The target was metal-independent phosphoserine phosphatase (IPSP) from Arabidopsis thaliana.

Target sequence: MGHEWIDAEREFKWSEDVKVESEVTEIVLVRHGETTWNAAGRIQGQIESDLNEVGLKQAVAIAERLGKEERPVAVYSSDLKRAKDTALMIAKTCFCPEVIEVPDLKERHVGSLQGLYWKEGAEKEPEAYSAFFSSQNDLEIPGGGESFDQLADRSMDALEQIAKKHKGERVIVVTHGGVLRAIYLRITQASSAGKLLNASVNVVHLRDQKWIIDSWSDVSHLSSVGFLQRGFDGDAKP

Starting nanobody, numbered sequentially along the chain: EVQLVESGGGVVQPGGSLRLSCAASGFDFSDYAMYWYRQAAGIERELIASIYRRLTTFYVKSVKGRFTISRDNSENTMYLQMNSLRAEDTGLYYCAKNQMLVYDSTGKTVEKFDYWGQGTLVTVSS

Computed backbone of the complex, before any changes:
Amino acid sequence: MGHEWIDAEREFKWSEDVKVESEVTEIVLVRHGETTWNAAGRIQGQIESDLNEVGLKQAVAIAERLGKEERPVAVYSSDLKRAKDTALMIAKTCFCPEVIEVPDLKERHVGSLQGLYWKEGAEKEPEAYSAFFSSQNDLEIPGGGESFDQLADRSMDALEQIAKKHKGERVIVVTHGGVLRAIYLRITQASSAGKLLNASVNVVHLRDQKWIIDSWSDVSHLSSVGFLQRGFDGDAKP
Amino acid sequence: EVQLVESGGGVVQPGGSLRLSCAASGFDFSDYAMYWYRQAAGIERELIASIYRRLTTFYVKSVKGRFTISRDNSENTMYLQMNSLRAEDTGLYYCAKNQMLVYDSTGKTVEKFDYWGQGTLVTVSS
């Protein structure tokens, strides 16, 4: 909860604070459903991998949950198939006629790590592995990879453009673990975003040009379908 | 109406340099990320460089270290400085504002938002 939301005068005027719903832009950020490479512990980055059987069921569970909530005015997706396929399921169930593809919401390019299993990254690509987990935000990952700053700047730019189009409205945005981590860290200035689970729901609000995390890493809709416990964890130790 | 006008293309020998310009109008230039694409004969347009609102840049591997993207928000103009040019850099160069596809709920493309200029030709020949 942001302290600039509440001061003595605004807290005293509760009826005016209820109007916040019409002045608050709500963006529901979804990490795509589980893929074959997620299940295998294999690093995707910008390499395509399909939703597996669990991932498809997760997409249905997300869509059913969001279909019971306030109807979004739009569904946005990255240009990677795993995100688009998850977004199409949501759009169908929420009766949104269209899905809007936003290329700048694609996963971080992780350079020469792409295609490797996580367990072999440190041995086979030690410089890229070290760069991925580095606290140096401008360090590009060897092999054409993006630095954290490059990822975070494009992620926040995309989020802000979406919010600008949808003042006072609710939209769904389907994206990736790295993008979600970057958004969280830029909004909160925290040292960690925690684990970002496949098919998690993560809600942010924009009010008076300030971003607020409403909820993060919610998997309550996945109790019967399940999810990979390891999630995405970019907050690693060297 | 969004207009993007590229200029600065030409014929240059390998190892040479060119500076491309993209004059933009019809939108609030400083609010948008801007992009350079190139298209060689028989190949789809490829993104080669990006510059974001916060001025962070990204380059694909084939041009990194040789090309520099920049922008002047007061002049509504984006630039591409191309150094150490190679034969494989030959192609038509486009500046672009956001590229978006819209799909219906069945996954069929129903709209495409492409904001491109006409392109400027760069020929690198020995």

All structures and outcomes below were computed, so they are plausible predictions that no measurement has confirmed.

## Round 1: D31T

D31T, in CDR1, ranked about level with the starting design, which remained the reference, the best design so far. Both residues hydrogen bonded to target Q161 through the backbone, but neutral threonine gave up aspartate's salt bridge to target K164. That charge pair apparently contributed little.

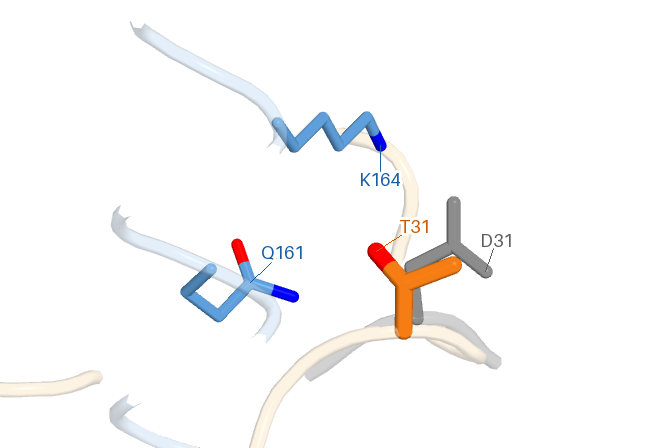
D31T near target Q161 and K164, with the old side chain gray, the new one orange and target residues blue. Only one of the repeated predictions is pictured each time, with dashes for its possible hydrogen bonds; the text follows the consensus of the predictions, so the two can differ.

## Round 2: L101R

With L101R in CDR3, predicted affinity rose, and the edit was kept. Leucine had rested against target E101, a strand residue, and shared a backbone hydrogen bond with it. Arginine preserved both contacts and added a salt bridge to that glutamate, the likely source of the gain.

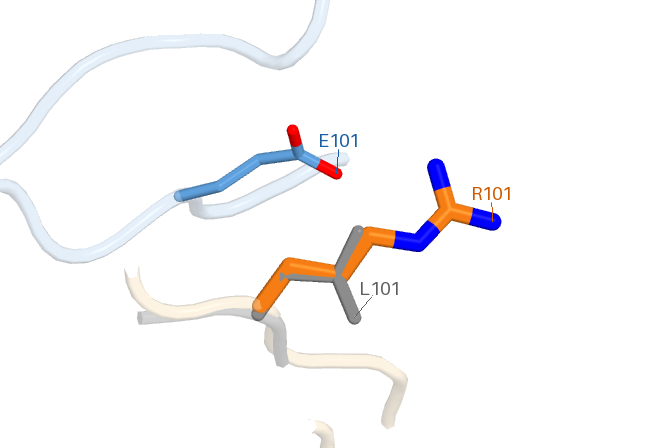
L101R beside target E101.

## Round 3: N98M

The CDR3 edit N98M had a neutral predicted effect and was not retained. Asparagine had made no consistent contact, whereas methionine reached target V102 and Q161. Binder D31 meanwhile lost its hydrogen bond to Q161, which may have offset the added packing.

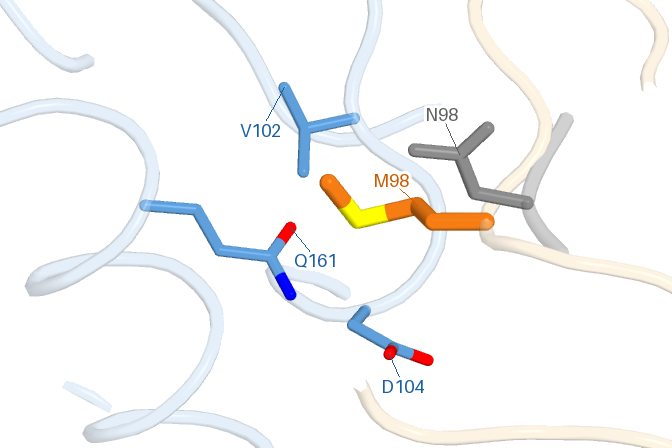
N98M with target V102, D104 and Q161.

## Round 4: G107D

G107D, also in CDR3, was predicted to be harmless but no help, so the reference stood. Glycine had only grazed target L88, while aspartate packed against it and formed a salt bridge with K84 on the same helix. However, binder R101 and Y103 each lost a contact with target E101, suggesting an even trade.

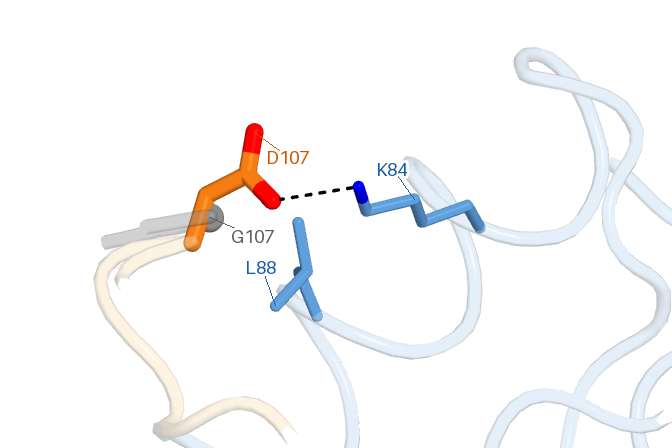
G107D beside target K84 and L88.

## Round 5: Y52T/N98M

Y52T/N98M, spanning CDR2 and CDR3, left predicted affinity about the same, and neither edit was kept. Tyrosine had leaned on target R154, but the smaller threonine scarcely reached D153, R154 and D157. Methionine this time settled against target P103 and D104. Since N98M alone had been neutral, the ring at binder position 52 seemed dispensable in this setting.

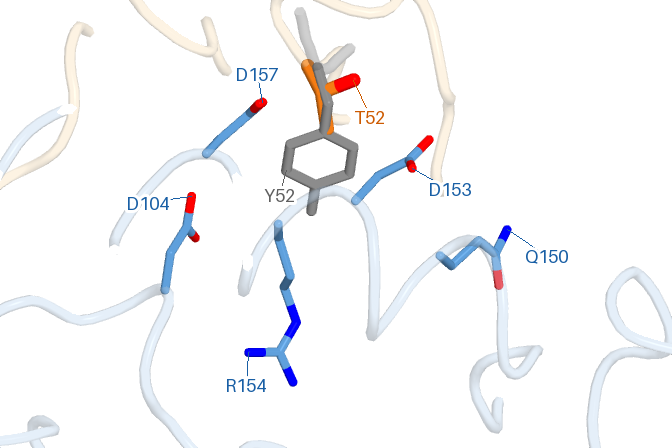
Y52T with target D104, Q150, D153, R154 and D157.

## Round 6: L55G/N98E

L55G/N98E ranked better and became the reference. Binder position 55, in CDR2, had no lasting target contact as leucine or glycine. In CDR3, the new glutamate formed a salt bridge with target K165, and nearby binder M100 gained packing against target I100. The charge pair offered a plausible explanation, but glycine could also have eased the shape of CDR2, and neither edit was tested alone.

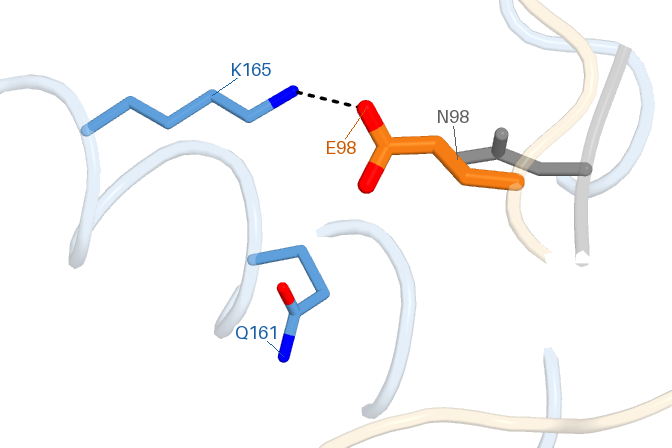
N98E near target Q161 and K165.

## Round 7: Q99F

Predicted affinity fell with Q99F in CDR3, and the edit was dropped. Phenylalanine packed against target P103, which glutamine had only brushed. Yet two salt bridges disappeared, from binder E98 to target K165 and from binder R54 to target D157. Accommodating the ring probably cost more than its packing returned.

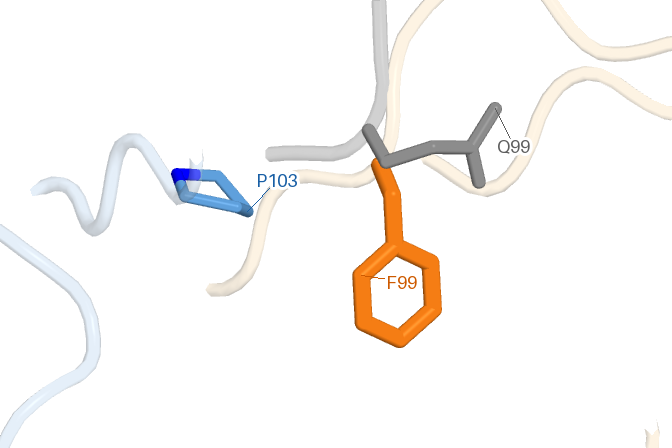
Q99F beside target P103.

## Round 8: F58D

F58D, in CDR2, was predicted to be harmful and was set aside. Phenylalanine had lain against E146 in a target loop. Aspartate gained a hydrogen bond and packing with target Q150, but brought a negative charge close to target E140 and E146. Repulsion was the likely problem, perhaps compounded by the lost salt bridge between binder R53 and target D157.

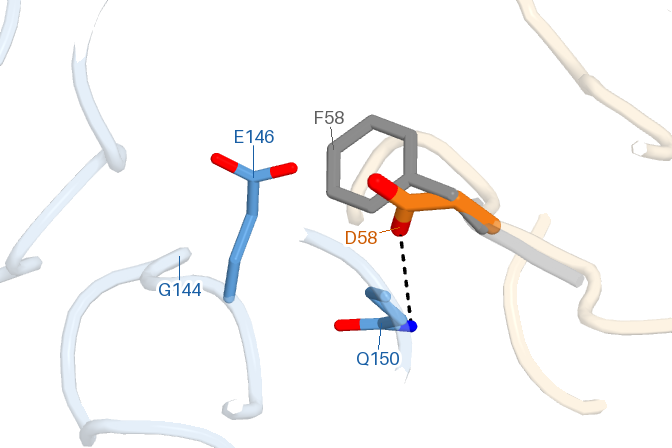
F58D with target G144, E146 and Q150.

## Round 9: F58N

At the same position, F58N had a positive predicted effect and was carried forward. A hydrogen bond to target E146 replaced the ring's packing, and binder Y52 gained a hydrogen bond to target D104. Asparagine is about the size of aspartate, but it is uncharged and can donate hydrogen bonds to a carboxylate. The comparison pointed to charge as the trouble with F58D.

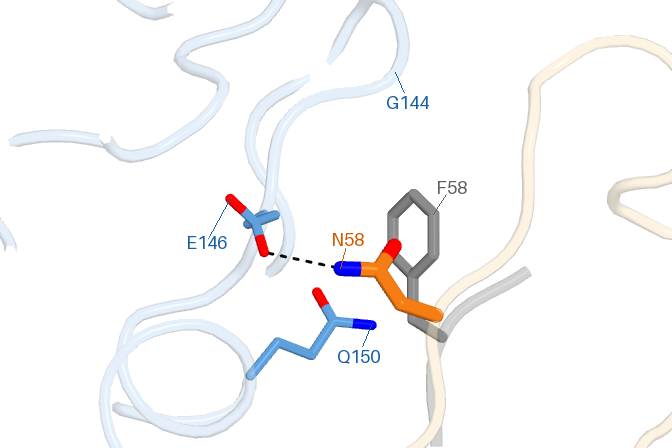
F58N with target G144, E146 and Q150.

## Round 10: T56Y

The CDR2 edit T56Y ranked far worse and was rejected. Threonine had fitted against D149, Q150 and D153 on a target helix, hydrogen bonding to D153. Tyrosine touched the same three residues but bonded to D149 instead, and binder R54 lost its salt bridges to target D157 and E160. The bulky ring may have shifted the loop out of its close fit along the helix.

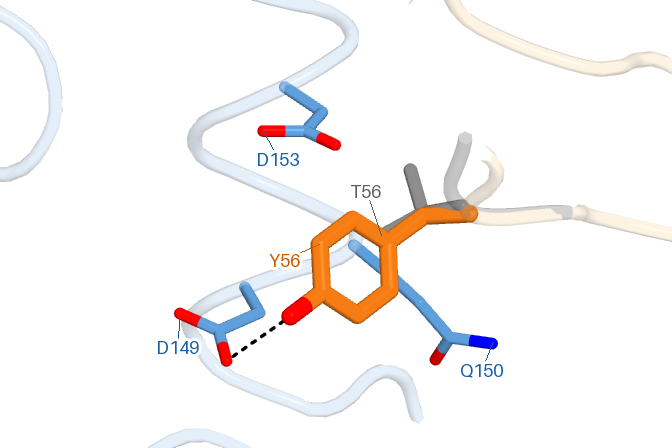
T56Y beside target D149, Q150 and D153.

## Round 11: M100F

M100F, in CDR3, made little difference to the ranking, so methionine stayed. Phenylalanine retained the packing against target I100 and V102 and extended it to K165. Elsewhere, binder R53 and R54 both lost salt bridges to target E160, possibly cancelling any benefit from the ring.

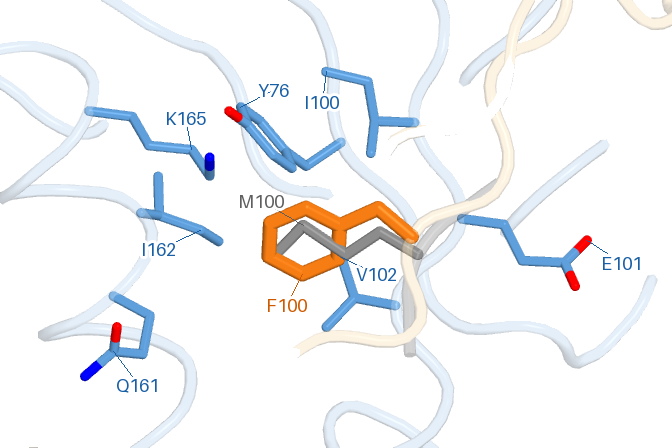
M100F among target Y76, I100, E101, V102, Q161, I162 and K165.

## Round 12: M100W

M100W was predicted to be helpful and entered the reference. Where methionine had touched only target I100 and V102, tryptophan also reached Y76, Q161, I162 and K165. Its broad double ring spanned the space between the target's strands and a helix, and fuller coverage of this partly hydrophobic patch probably explained the gain.

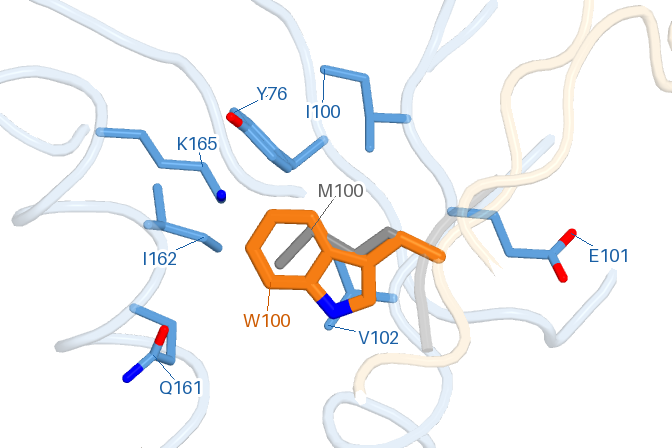
M100W among target Y76, I100, E101, V102, Q161, I162 and K165.

## Round 13: N58L/Q99H

Predicted affinity rose with N58L/Q99H, and both edits were kept. In CDR2, leucine exchanged asparagine's hydrogen bond to target E146 for packing against E146 and Q150. In CDR3, histidine made firmer contact with target P103 than glutamine had, while sparing the salt bridges lost with Q99F. Either edit, or both, could have supplied the benefit.

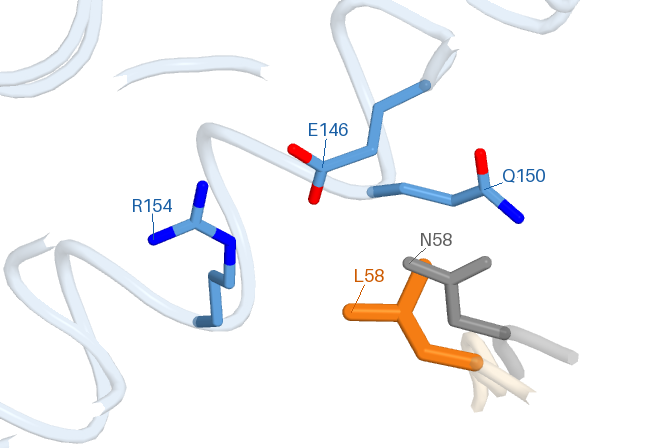
N58L with target E146, Q150 and R154.

## Round 14: Y52L/T56L

The predicted effect of Y52L/T56L, both in CDR2, was strongly negative, and the pair was discarded. The leucines still packed against the target helix, but their side chains could not replace the hydrogen bonds from binder Y52 to target D104 and from binder T56 to target D153. Binder R54 again lost both salt bridges. The resemblance to round 10 cast suspicion on position 56, although a cost from Y52L could not be excluded.

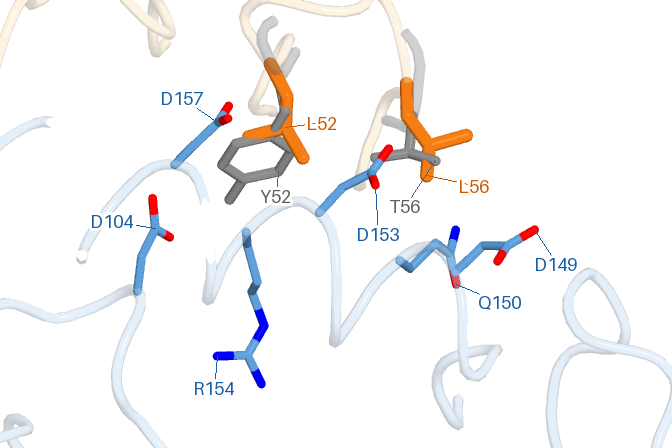
Y52L/T56L with target D104, D149, Q150, D153, R154 and D157.

## Round 15: W100F

W100F ranked about the same as the reference, which kept its tryptophan. Phenylalanine held on to target I100, V102 and K165 but no longer reached Y76, Q161 or I162, while binder R53 regained a salt bridge to target D157. That bridge may have compensated. In any case, the advantage of tryptophan suggested by rounds 11 and 12 did not show in this background.

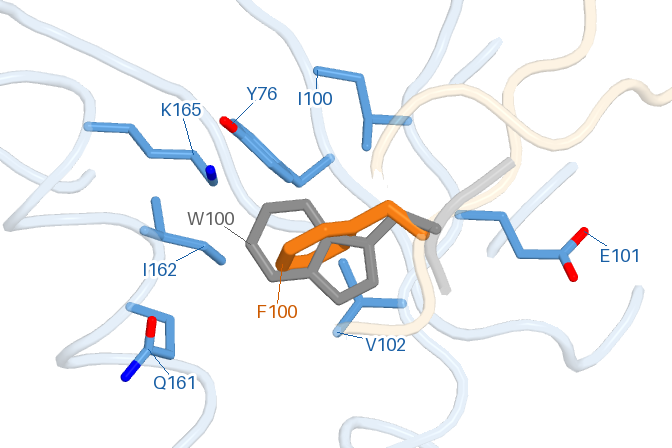
W100F among target Y76, I100, E101, V102, Q161, I162 and K165.

## Round 16: R53H/Y103I

Predicted affinity held steady with R53H/Y103I, and the reference was unchanged. In CDR2, histidine replaced arginine's salt bridge to target E160 with hydrogen bonds to D157 and E160. In CDR3, isoleucine lost tyrosine's hydrogen bonds to target S77 and K84 and its packing against L88 and E101. It still touched target K84 and V99 and kept the backbone hydrogen bond with V99, which may have mattered more than the ring.

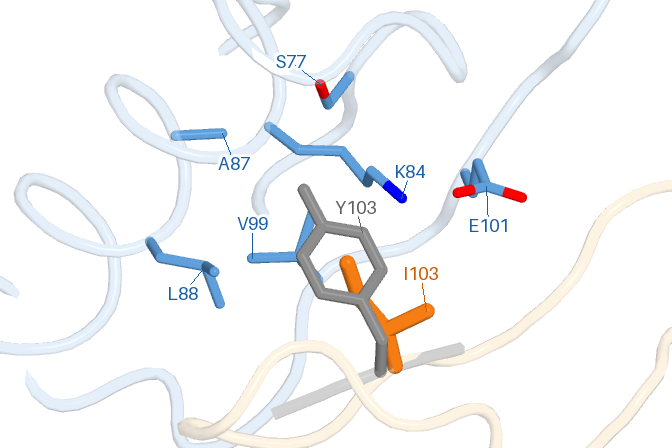
Y103I with target S77, K84, A87, L88, V99 and E101.

## What the predictions favored

The best design overall came from round 13 and ranked far better than the start, with a confidently predicted interface. Relative to the start, it carried L55G/F58L/N98E/Q99H/M100W/L101R.

Final sequence: EVQLVESGGGVVQPGGSLRLSCAASGFDFSDYAMYWYRQAAGIERELIASIYRRGTTLYVKSVKGRFTISRDNSENTMYLQMNSLRAEDTGLYYCAKEHWRVYDSTGKTVEKFDYWGQGTLVTVSS

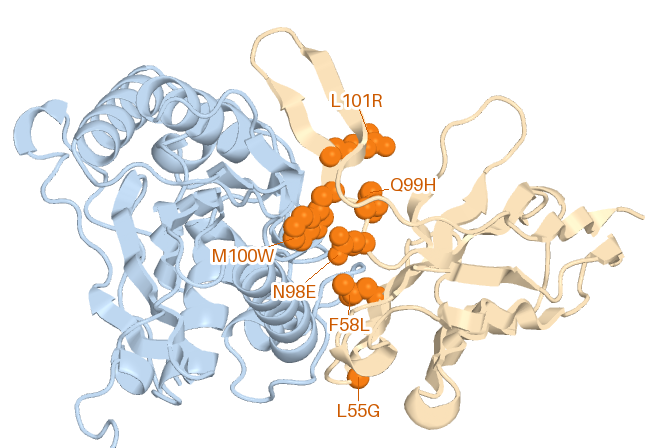
The final complex, with the target pale blue, the binder pale orange and side chains that differ from the start as orange spheres.

Along the target's acidic helix, from D149 to E160, the predictions favored a CDR2 with small, hydrogen-bonding T56 and positively charged R54. Both designs with a larger residue at position 56 lost its bond to target D153, lost the R54 salt bridges and ranked far worse. At binder position 58, they favored uncharged asparagine or leucine, the latter tested only alongside H99.

In CDR3, the predictions favored an aromatic residue at position 100 over target I100 and V102, and backbone pairing from positions 101 and 103 to the target strand. Arginine was preferred to leucine at binder position 101, though its salt bridge was absent from the final model. The best design also set binder E98 against target K165 and binder H99 against target P103, each introduced with a second edit.

The changes to avoid, by these predictions, were bulk at binder position 56, negative charge at 58 and phenylalanine at 99, where one new contact came at the expense of established salt bridges.